# Substitutions in an antibody against a Vibrio HEPN domain-containing protein

Our target is a HEPN domain-containing protein from Vibrio: MVAKPEDFLETAKRIIESENCSEADQRSAISRSYYAMYHKVLSILDKEPWTYSGRGCHASLITYLEKDSANEESIEQSQLRRLSYLLKQSRDSRVLSDYKLEKEVSPELVKMSILTAEKCIDLADQLANTSGNNSSAG

Our starting antibody Fv, numbered sequentially along each chain, is: VH: QVQLVQSGAEVKKPGASVKVSCKASGYTSNVYIMNWVRQAPGQGLEWMGEINPLNGYTYYDEKFQGRVTMTRDTSISTAYMELSRLRSDDTAVYYCARLTAFLGGSFDYWGQGTTVTVSS VL: DIQMTQSPSFLSASVGDRVTITCRASQSVSSYLAWYQQKPEKAPKRLIYKASTLDSGVPSRFSGSGSGTEFTLTISSLQPEDFATYYCQQDLYAPYTFGQGTKLEIK

Every structure and effect we discuss comes from a computed prediction of the interface, not from measurement.

## Round 1: heavy-chain L99F

We begin in CDR-H3, where heavy-chain L99 only grazes target M112. Substituting phenylalanine is predicted to improve binding, so this variant becomes the template, the best design so far and our basis for comparison.

The ring packs against target M112 and L115, probably covering this hydrophobic patch better. Nearby loop residues gain hydrogen bonds to target E108, although light-chain D91 loses its salt bridge to target K119.

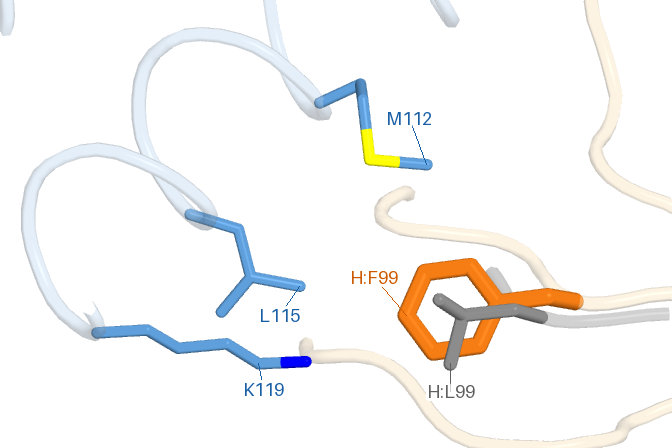
Heavy-chain L99F near target M112, L115 and K119, with the old side chain gray, the new one orange and target residues blue. These views use one predicted model apiece and draw its polar contacts as dashes; the description keeps to bonds found in a majority of the models.

## Round 2: heavy-chain V31L and light-chain Y32R

Heavy-chain V31 rests on target E108, while light-chain Y32 packs and hydrogen-bonds along the target helix from L115 to D122. Together, V31L and Y32R are predicted to impair binding severely.

Leucine keeps valine's contact, but arginine offers only a salt bridge to target E118. We might suspect the missing ring, though neither substitution is tested alone.

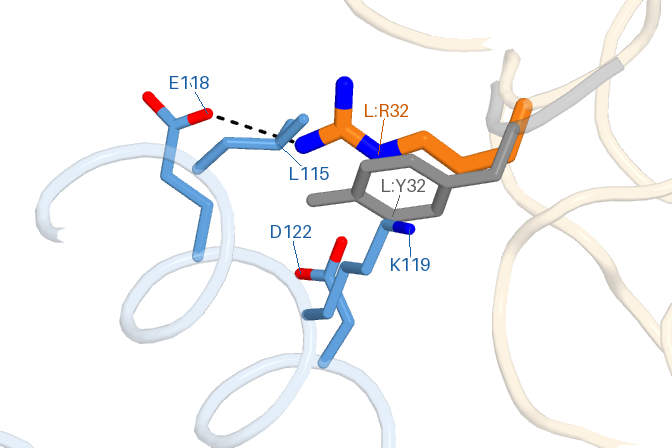
Light-chain Y32R with target L115, E118, K119 and D122.

## Round 3: heavy-chain Y59V and F99H

Now we replace two heavy-chain aromatics: Y59, against target Y85, and F99, against target M112 and L115. The pair is predicted to impair binding.

Valine still touches Y85, while histidine trades the hydrophobic packing for a hydrogen bond to target K119. That may be a poor exchange, but this round cannot apportion the cost.

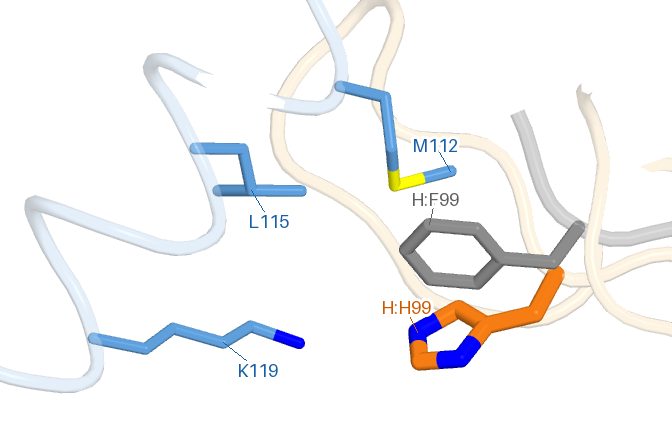
Heavy-chain F99H beside target M112, L115 and K119.

## Round 4: light-chain S30D

In CDR-L1, light-chain S30 hydrogen-bonds to target D122. What about aspartate? It is predicted to impair binding. Two negative charges now sit close together, and repulsion is the likely reason.

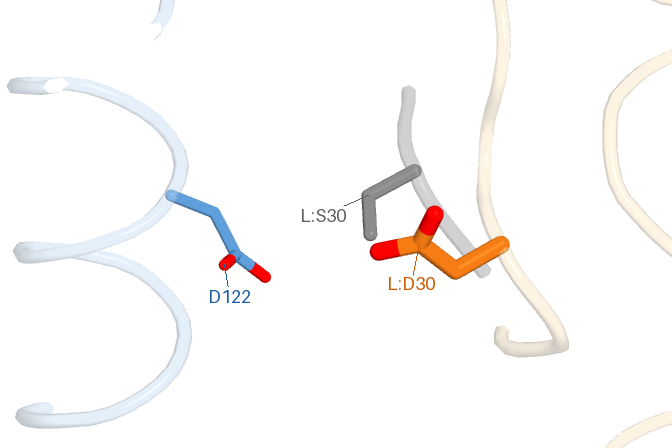
Light-chain S30D next to target D122.

## Round 5: heavy-chain G105L and light-chain A94Y

Heavy-chain G105 just brushes target L115, as light-chain A94 does target R82. Enlarging both is predicted to impair binding greatly.

Leucine does pack on L115, and tyrosine on target R82 and Y85. Yet CDR-H3 loses its hydrogen bonds to target E108, and heavy-chain F99 leaves target M112. The combined bulk may shift the existing fit.

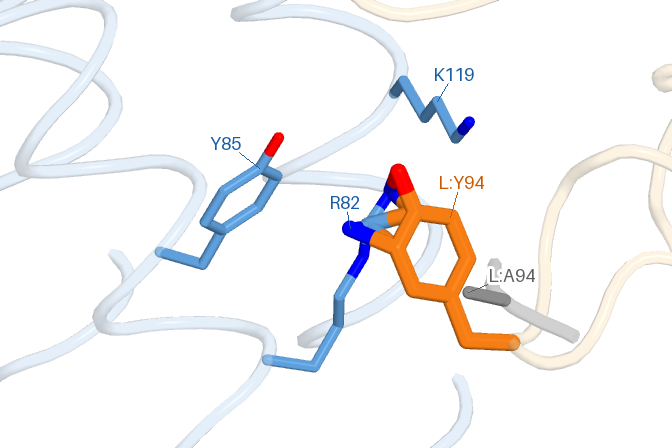
Light-chain A94Y near target R82, Y85 and K119, with the old binder overlaid on the new pose.

## Round 6: heavy-chain I33Y

Heavy-chain I33, in CDR-H1, lies against target M112. A tyrosine here is predicted to impair binding. It keeps M112 and adds target Q89, so the contacts do not explain the decline.

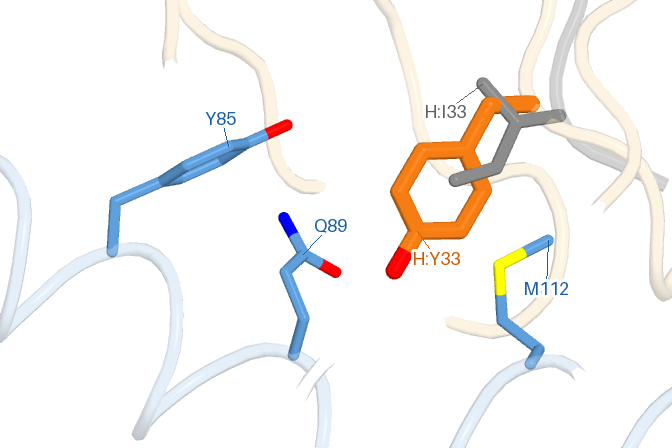
Heavy-chain I33Y with target Y85, Q89 and M112.

## Round 7: light-chain S30L

We return to light-chain S30 and its hydrogen bond to target D122. With leucine, predicted binding hardly changes, and the template keeps serine. Leucine simply packs on D122, suggesting that the hydrogen bond is replaceable and that aspartate's problem is its charge.

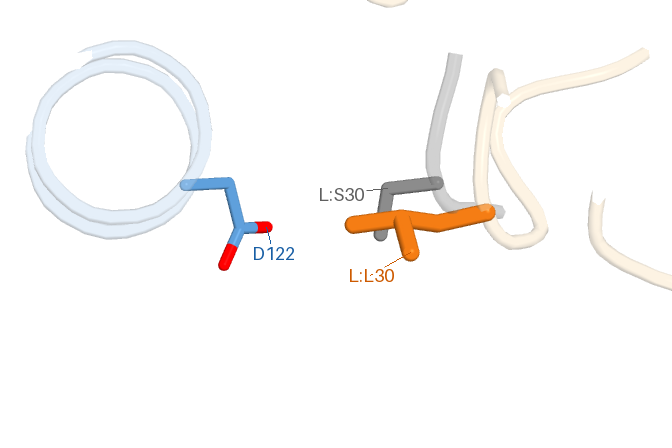
Light-chain S30L beside target D122.

## Round 8: heavy-chain A101K

Heavy-chain A101 nestles among target K111, M112 and L115, its backbone hydrogen-bonded to target E108. Lysine is predicted to impair binding sharply. The model gives no reliable pose, so we can only infer that a long, charged side chain fits this snug site badly.

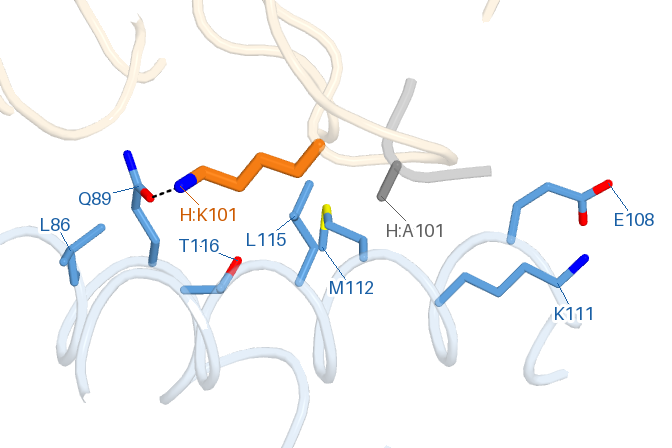
Heavy-chain A101K amid target residues including E108, K111, M112 and L115.

## Round 9: heavy-chain N55L

Over in CDR-H2, heavy-chain N55 hydrogen-bonds to target D92. Leucine is predicted to leave binding about the same, and is not carried forward.

It packs on target Q89 and D92, while other heavy-chain residues pick up target Q89, S106 and L109. These gains perhaps just offset the lost hydrogen bond.

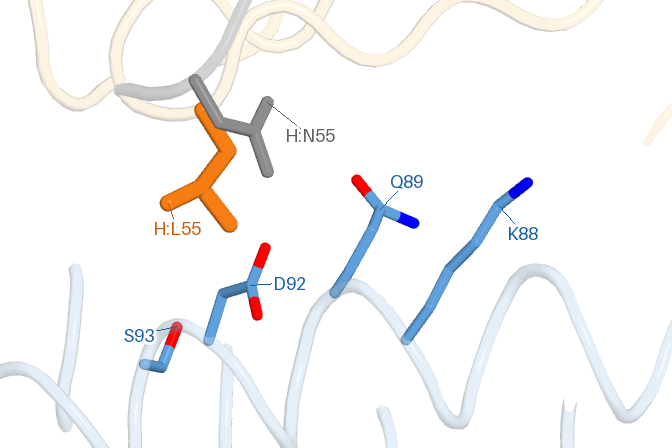
Heavy-chain N55L with target K88, Q89, D92 and S93.

## Round 10: light-chain S28R

Light-chain S28 makes a backbone hydrogen bond to target Q126. Switching to arginine has little predicted effect, so the template stands. The bond survives, presumably because it does not depend on the side chain.

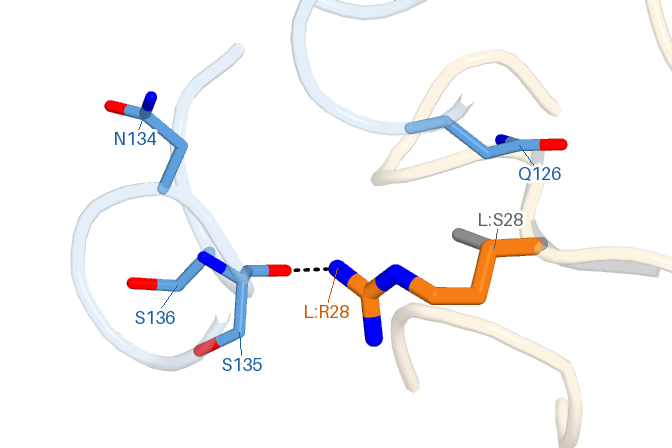
Light-chain S28R near target Q126, N134, S135 and S136.

## Round 11: heavy-chain F99H

Here histidine replaces heavy-chain F99, the ring on target M112 and L115, with no accompanying substitution. This is predicted to impair binding severely.

Histidine again hydrogen-bonds to target K119, and the light chain gains polar contacts, but the ring's packing and the loop's bonds to target E108 disappear. Polar contacts apparently cannot replace hydrophobic coverage here. Why round 3's pair suffers less is unclear from the contacts.

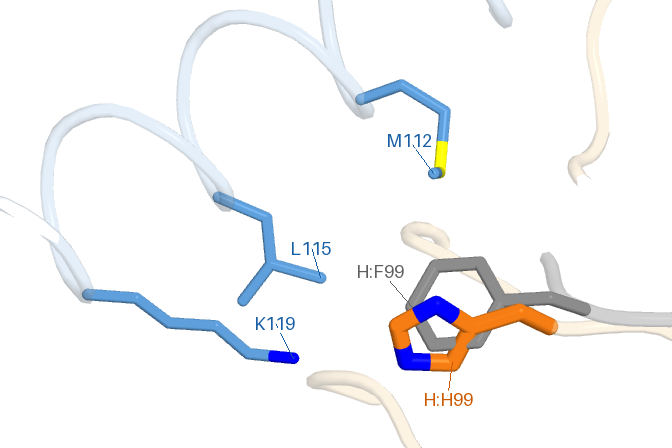
Heavy-chain F99H with target M112, L115 and K119.

## Round 12: heavy-chain A101N

Back at heavy-chain A101, tucked against target K111, M112 and L115, we try asparagine. It is predicted to impair binding greatly. The new residue packs only on target E108, and the loop's hydrogen bonds there vanish. Taken with lysine, this suggests a site for something small and nonpolar.

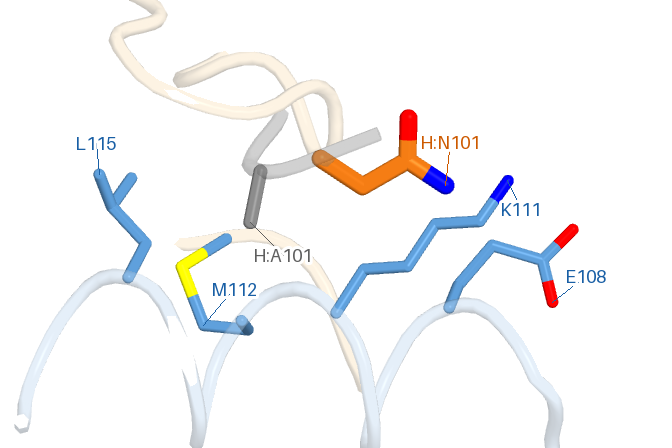
Heavy-chain A101N among target E108, K111, M112 and L115.

## Round 13: heavy-chain Y57F

Heavy-chain Y57 leans on target K88, and phenylalanine removes its hydroxyl. Predicted binding stays about level, and tyrosine remains. The ring still meets K88, so the hydroxyl seems to matter little in this template.

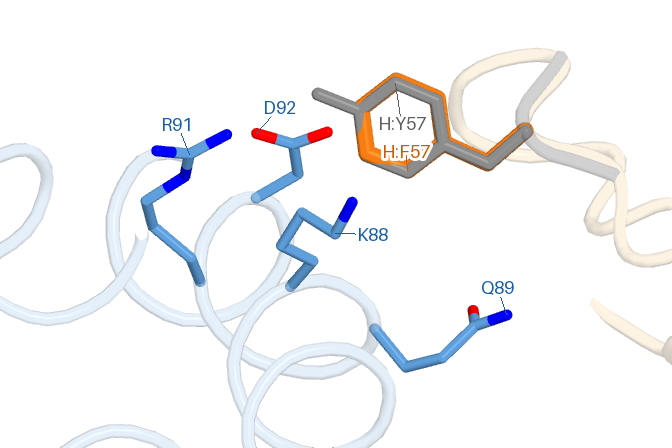
Heavy-chain Y57F near target K88, Q89, R91 and D92.

## Round 14: heavy-chain N55F

We revisit heavy-chain N55, the hydrogen-bond partner of target D92. Phenylalanine is predicted to improve binding, and it joins L99F in the template.

The ring lies on target D92 and S93. The gains elsewhere match those seen with leucine, so the advantage plausibly comes from the broad, flat ring itself.

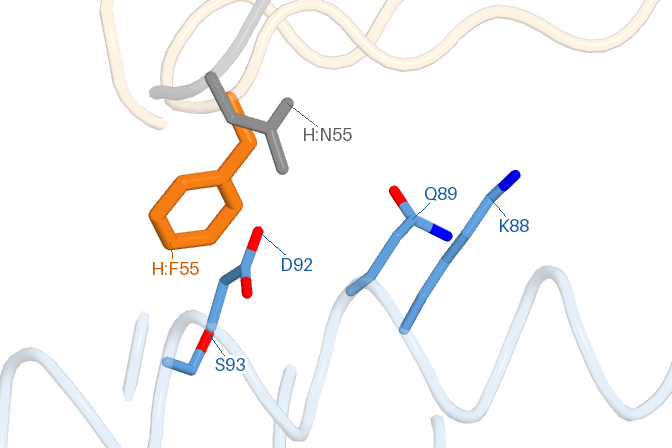
Heavy-chain N55F beside target K88, Q89, D92 and S93.

## Round 15: heavy-chain F99Y and light-chain Y32W

Heavy-chain F99 covers target M112 and L115, while light-chain Y32 packs on target K119 and hydrogen-bonds to D122. Exchanging them for tyrosine and tryptophan is predicted to improve binding, and both enter the template.

Tyrosine bonds to target K119 while, unlike histidine, still packing on L115. Tryptophan spans target L115, E118 and K119 and preserves the D122 bond. Elsewhere, heavy-chain E50 gains a salt bridge to target R82, and the hydrogen bonds to target E108 go. Combining packing with hydrogen bonding probably helps, though we cannot credit either substitution separately.

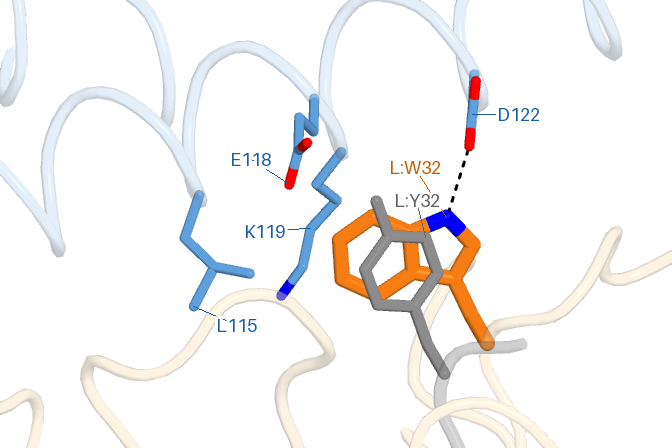
Light-chain Y32W with target L115, E118, K119 and D122.

## Round 16: heavy-chain F102I

Heavy-chain F102, in CDR-H3, has no lasting contact with the target. Isoleucine leaves predicted binding essentially unchanged and is not kept. It finds no steady partner either, which likely explains the indifference.

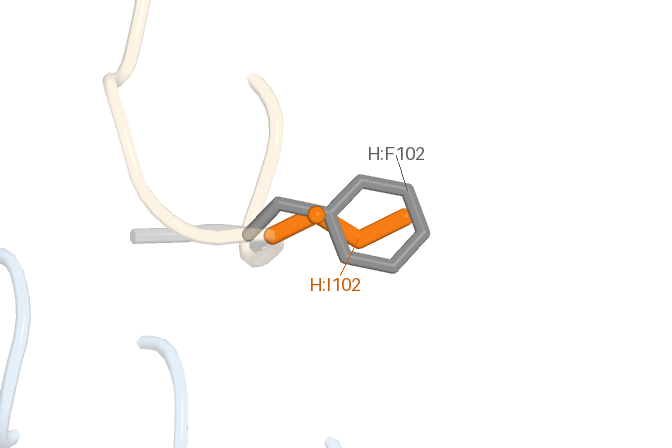
Heavy-chain F102I, with no target residue near enough to draw.

## What this target asks of a binder

Our best design is the template from round 15. Relative to the start, it carries heavy-chain N55F and L99Y and light-chain Y32W, together predicted to improve binding greatly, with a confidently modelled interface.

Its sequence is: VH: QVQLVQSGAEVKKPGASVKVSCKASGYTSNVYIMNWVRQAPGQGLEWMGEINPLFGYTYYDEKFQGRVTMTRDTSISTAYMELSRLRSDDTAVYYCARYTAFLGGSFDYWGQGTTVTVSS VL: DIQMTQSPSFLSASVGDRVTITCRASQSVSSWLAWYQQKPEKAPKRLIYKASTLDSGVPSRFSGSGSGTEFTLTISSLQPEDFATYYCQQDLYAPYTFGQGTKLEIK

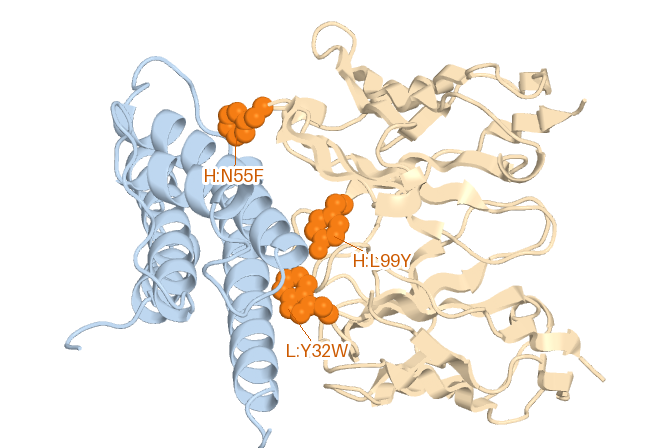
The whole final complex, with the target pale blue, the binder pale orange and side chains that differ from the start as orange spheres.

The predictions favor aromatic rings laid against the target's helices. Around target L115, K119 and D122, they favor rings that both pack and hydrogen-bond: tyrosine at heavy-chain 99 together with tryptophan at light-chain 32. Heavy-chain 101, against target K111 and M112, does best as a small alanine. Along target Y85 to S93, phenylalanine is preferred at heavy-chain 55, beside the rings at 57 and 59 and the polar contacts of heavy-chain E50 and N52.

Light-chain 28 and 30 and heavy-chain 102 show some tolerance, but the predictions argue against a negative charge facing target D122. They also disfavor histidine at heavy-chain 99, tyrosine at heavy-chain 33 and larger polar residues at heavy-chain 101. Less certainly, since these come from paired substitutions, they warn against arginine at light-chain 32 and added bulk at heavy-chain 105 and light-chain 94.